A nanobody against a RelE/ParE family toxin

The starting design was a 126-residue nanobody set against a type II toxin-antitoxin system RelE/ParE family toxin from Robertmurraya, with CDR3 lying across a surface of helices and strands.

Target sequence: MEKILKQTEKKNKHLYSELIKKRQEIVNDPLIGTKLKGDLKEFRSLDFKFKGHELRICYAYYQEDNHVVFLYAGTRENFYDEVKRYVNR

Starting nanobody: QVQLQESGGGLVQAGGSLRLSCAASGGFSSLGAMAWFRQAPGKAREFAAGILSFRGITDYEDSVKGRFTISRDNAKNTMYLQMNSLKPEDTAVYYCAADFWPNLGYNTDPDNYFYWGKGTQVTVSS

Residues are numbered sequentially along each chain, without an antibody numbering scheme. All structures and binding effects here were computed, so experiments might show something different.

In CDR3, W101 lay against the target's helical Y16, L19 and R23 and its strand residues I57, F70 and A73. Beside it, F100 rested on target I20 and R23, and P102 on target F70 and L71. CDR1 hydrogen-bonded to target R23 through S30, while CDR2 placed F54 against target E42, F43, L71 and V87.

With P102A/D111N in place, the first candidate was predicted to bind worse. The binder's proline had sat on target F70 and L71, and its D111 had no stable partner. The candidate could not be placed reliably, so there were no new contacts to explain the loss. The starting sequence remained the working design.

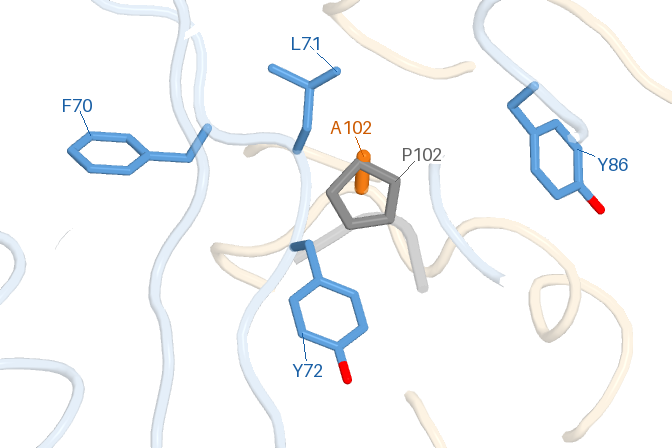
P102A near target F70, L71, Y72 and Y86, with the old side chain gray, the new one orange and target residues blue. Only one of the repeated predictions is pictured each time, with dashes for its possible hydrogen bonds; the discussion ignores those that don't recur across predictions.

Engineered into the working design, W101F/F114Y tightened predicted binding. The smaller ring at binder position 101 kept most of the tryptophan's contacts, gave up target Y16 and added a backbone hydrogen bond to target K10. The binder's Y114 touched both Y16 and K10, and its D99 formed a salt bridge with that lysine. Phenylalanine seemed sufficient for this largely hydrophobic site, though either change could have supplied the gain. Both were carried forward.

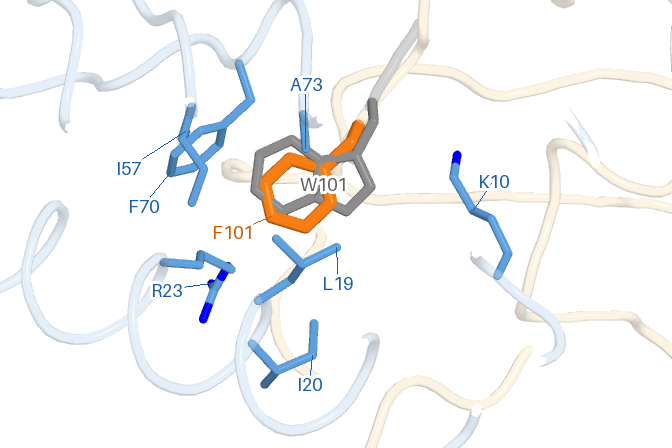
W101F among target K10, L19, I20, R23, I57, F70 and A73.

As for S30G/P102A/Y114F, predicted binding improved. The binder's G30 held target R23 through its backbone, while F114 stayed on target Y16 and the contacts with K10 from positions 99 and 114 disappeared. A102 still touched target L71 and now made a backbone-to-backbone hydrogen bond with F70. Alanine has the amide hydrogen that proline lacks, which may suit a loop running along a strand. P102A was evidently acceptable in this company, and the candidate became the working design.

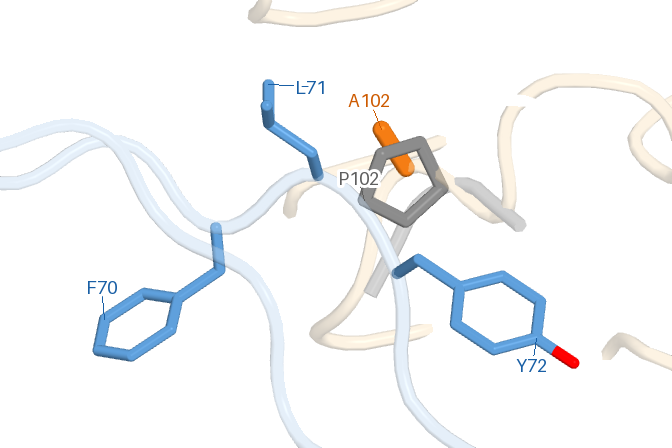
P102A beside target F70, L71 and Y72.

What N103R/Y106G/N107R did was reduce predicted binding. The binder's N103 had paired its backbone with target L71, whereas arginine only grazed the surface. G106 gave up the tyrosine's contacts with target Y72 and E82. R107 replaced a hydrogen bond to target Y86 with a positive charge close to target R89, a possible source of repulsion. None was kept.

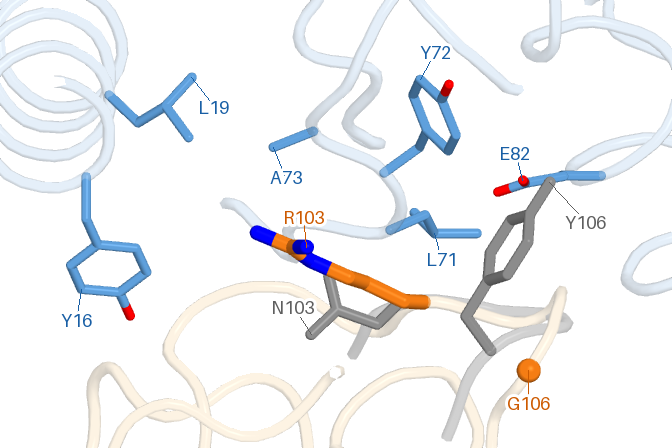
N103R and Y106G with target Y16, L19, L71, Y72, A73 and E82.

With G30D/D99L/F114V in place, predicted binding fell sharply. The binder's D30 gained a salt bridge to target R23, but L99 could not replace the aspartate's hydrogen bond to target Y16. V114 still touched that tyrosine. The pose shifted, and the binder's F101 came away from both Y16 and R23, so the new ion pair apparently did not make up for the disruption around it.

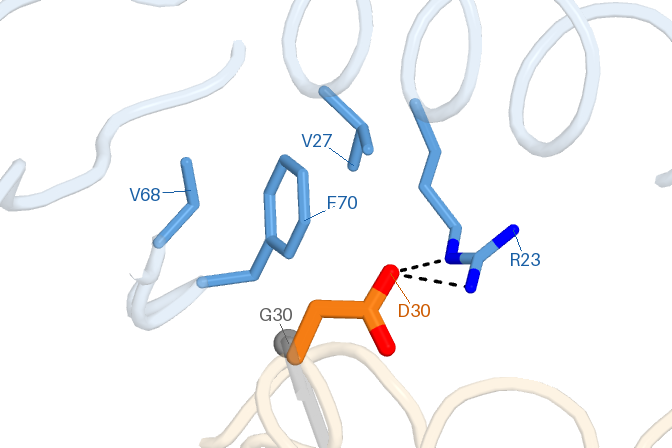
G30D near target R23, V27, V68 and F70, with the old binder laid onto the new pose.

Carrying G105V/Y106H/F114L, the binder was expected to bind far worse. Its G105 had made a backbone hydrogen bond to target Y86, which valine merely brushed, and H106 lost the tyrosine's hold on target Y72 and E82. L114 stayed on target Y16. A branched side chain may have hindered a loop shape open to glycine, though this candidate did not isolate that effect.

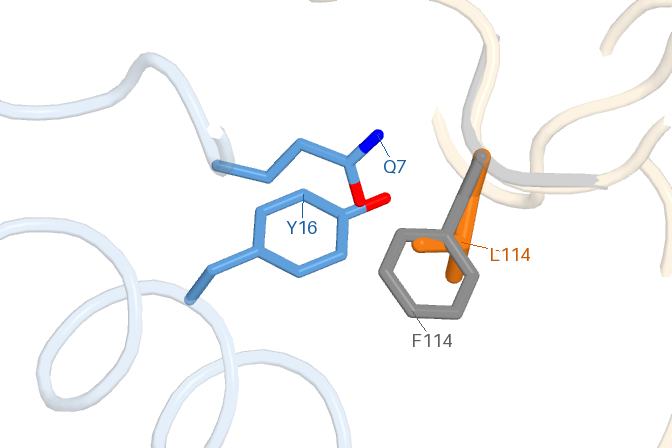
F114L near target Q7 and Y16, with the old binder laid onto the new pose.

Introduced into the working design, N103L/Y106G/F114Y strengthened predicted binding. The binder's L103 kept the backbone pairing with target L71, extended it to A73, and settled its side chain against L71, Y72, V83 and Y86. This nonpolar patch between strand and helix plausibly suited leucine better than asparagine or arginine. G106 barely reached target E82, and Y114 remained on target Y16. Y106G had also appeared in a losing candidate, which made leucine the more tempting explanation, without proving it. All three changes were carried forward.

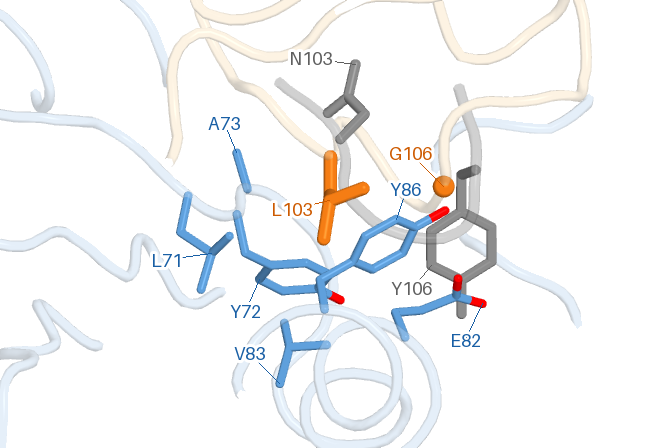
N103L and Y106G with target L71, Y72, A73, E82, V83 and Y86.

On L52V/F100L/T108P, the prediction was that binding suffered badly. The binder's V52 still touched target Y86, and position 108 had no steady contact before or after. L100 kept the phenylalanine's partners, target I20 and R23, and added Y16. Nearby, however, the binder's F101 lost target R23 and its L104 lost target A73, suggesting a less well seated CDR3.

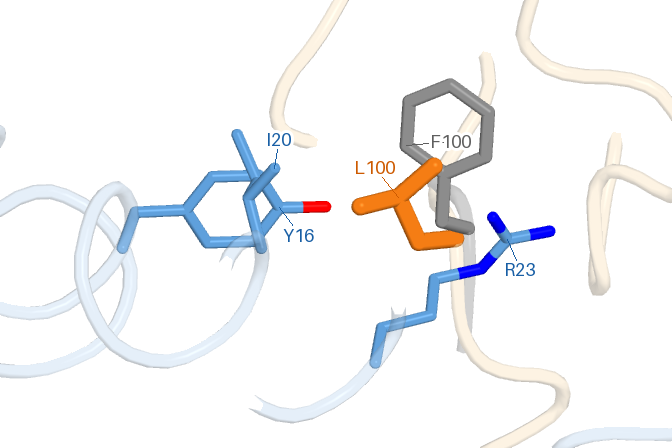
F100L against target Y16, I20 and R23.

What L52V/F100L did on its own was also to cut predicted binding steeply, so the proline had not been needed for the loss. This time the binder's V52 fell out of contact with target Y86. L100 again touched target Y16, I20 and R23, adding a backbone hydrogen bond to Y16, but L103 lost target Y72, V83 and its pairing with A73.

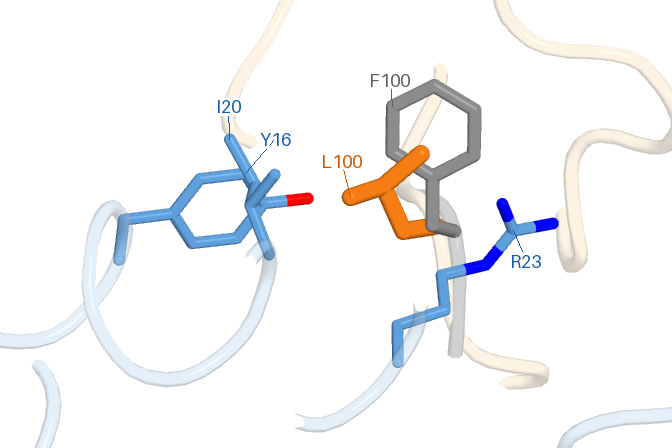
F100L with target Y16, I20 and R23.

With M34V/F100L in place, predicted binding dropped. Binder position 34 had no stable target contact with either side chain. L100 sat as in the previous candidate, and L103 again let go of target Y72 and A73. Suspicion fell on the shared F100L: a flat ring may fit against target I20 and R23 better than leucine does, even though leucine touched more residues.

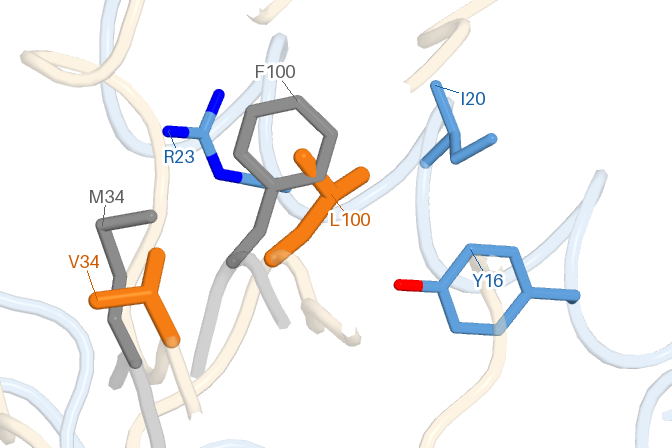
F100L and M34V, with target Y16, I20 and R23.

The binder with I57F/F100L/L103K was predicted to bind less well. Its F57 stayed on target Y86 as the isoleucine had, and L100 repeated its contacts. K103 only skimmed target K10 and L71, losing the leucine's packing and backbone pairing, and the pose moved. Like arginine earlier, lysine seemed poorly matched to the nonpolar patch.

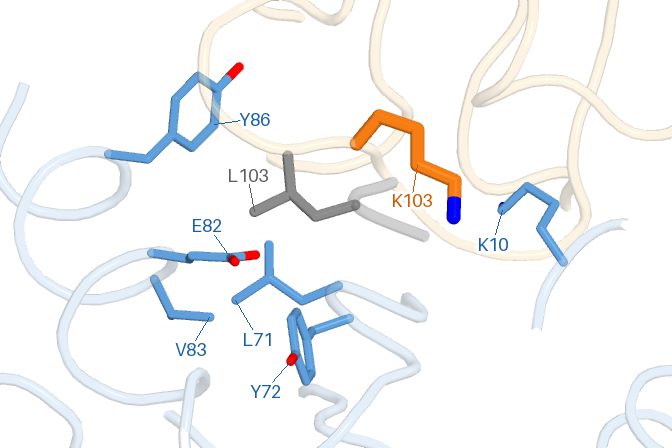
L103K with target K10, L71, Y72, E82, V83 and Y86.

Built into the working design, M34V/F100L/L103P greatly loosened predicted binding. The binder's V34 and L100 behaved as before, but P103 abandoned the leucine's site and scarcely touched target K6. The pose shifted, with the binder's A102 pairing with target L71 instead of F70. Since M34V/F100L alone had fared less badly, the proline appeared to add to the damage, perhaps because it cannot donate a backbone hydrogen bond.

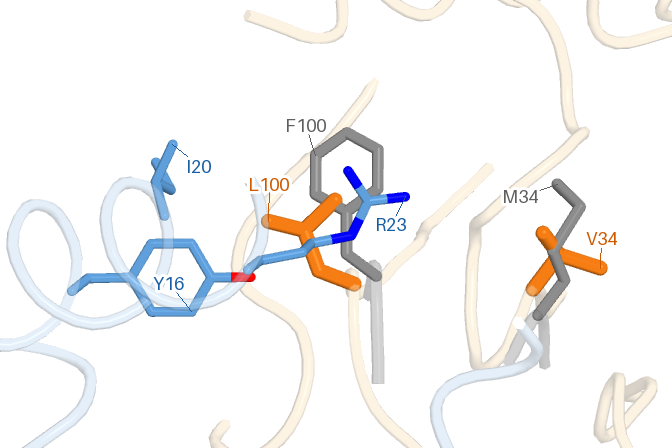
F100L and M34V shown with target Y16, I20 and R23.

In the case of L104V/Y115F, computed binding suffered heavily. The binder's L104 had spanned target L5, Y16 and A73, while the shorter valine reached only A73. F115, lacking the tyrosine's hydroxyl, barely met target Y16. Both changes thus withdrew contact from the same target residue, a likely contributor to the loss.

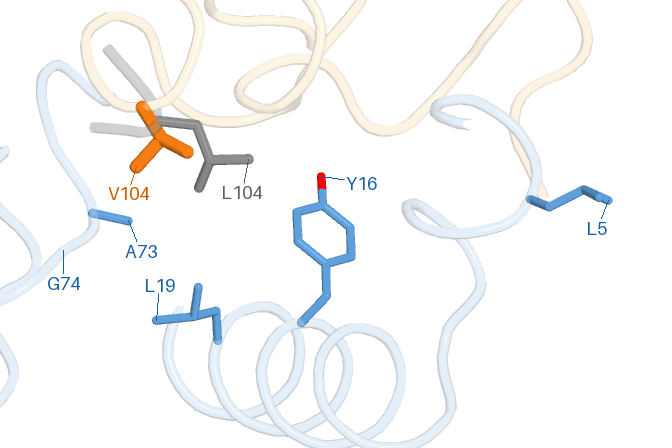
L104V among target L5, Y16, L19, A73 and G74.

The effect of F54L/N112D/Y114W was a large reduction in predicted binding. The binder's L54 kept target F43 and L71 but lost V69. D112, at a previously unengaged position, touched target M1 and formed a salt bridge with K6, and W114 spread from target Y16 onto N12 and K13. These additions may have been outweighed by the smaller side chain at 54 and by losses elsewhere, including the bond from binder L103 to target A73.

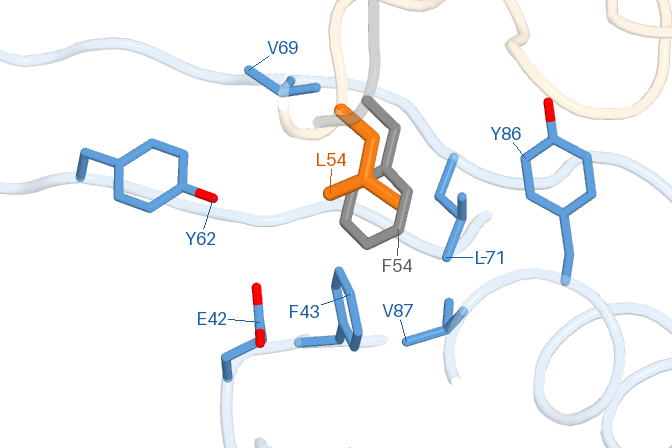
F54L with target E42, F43, Y62, V69, L71, Y86 and V87.

With A33S/F100L/L103P in place, predicted binding declined. Binder position 33 stayed clear of the target, and L100 again lay on target Y16, I20 and R23. P103 lost the leucine's packing and strand pairing, making only a backbone hydrogen bond to target Y86, and the pose shifted. The contacts did not clearly explain why this fared less badly than the other candidate with L103P.

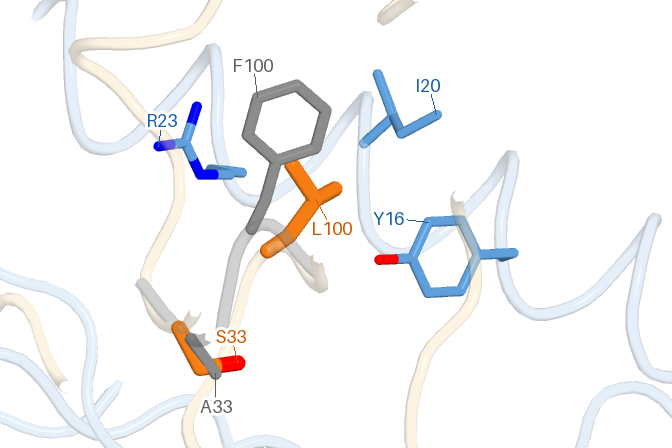
F100L and A33S, with target Y16, I20 and R23.

Given S53G/Y115R, the binder was expected to bind much worse. Its S53 had only grazed target V69, while Y115 had rested on target Y16. No reliable pose emerged, so extra flexibility in CDR2 and the loss of the aromatic contact remained only possible explanations.

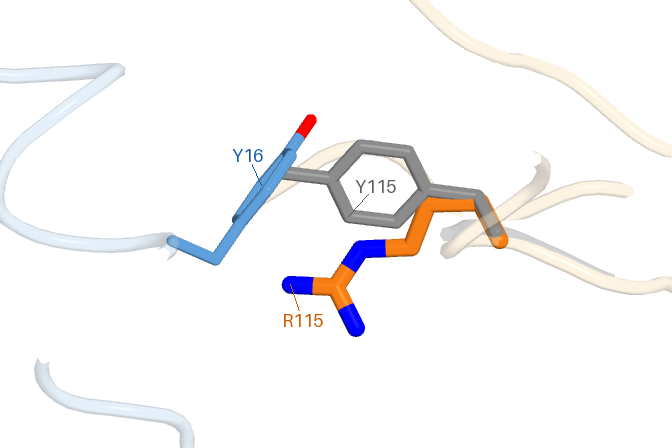
Y115R near target Y16, with the variant laid onto the earlier design's pose.

The best design overall was the one reached with N103L/Y106G/F114Y, differing from the start by S30G/W101F/P102A/N103L/Y106G/F114Y. It was predicted to bind far better than the starting nanobody, with moderate confidence in the modelled interface.

Final nanobody: QVQLQESGGGLVQAGGSLRLSCAASGGFSGLGAMAWFRQAPGKAREFAAGILSFRGITDYEDSVKGRFTISRDNAKNTMYLQMNSLKPEDTAVYYCAADFFALLGGNTDPDNYYYWGKGTQVTVSS

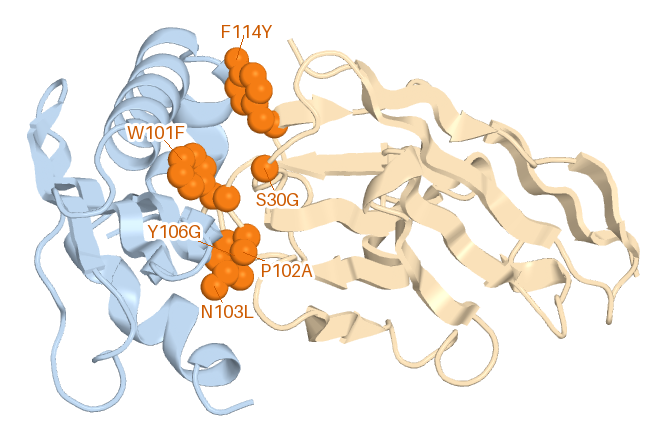
The final complex, with the target pale blue, the binder pale orange and side chains that differ from the start as orange spheres.

Against this target, the predictions favored a CDR3 that paired its backbone with the target strand from F70 to A73 while placing hydrophobic side chains against the neighboring helices. That meant phenylalanine at binder position 100 on target I20 and R23, phenylalanine at 101 between target L19 and F70, alanine at 102, leucine at 103 against target Y72, V83 and Y86, and leucine at 104 reaching target L5 and Y16. Target Y16 was also held by the binder's D99, Y115 and an aromatic at 114, where phenylalanine and tyrosine both served. In CDR2, F54 covered target F43, V69 and L71, with L52 on target Y86.

The predictions went against candidates with charge or proline at binder position 103, arginine at 107 near target R89, smaller side chains at 52, 54, 100 or 104, or replacements for D99, G105 or Y115. Because the changes came in groups, these preferences are inferences, but new salt bridges at the edges did not rescue candidates whose central packing or backbone pairing had been disturbed.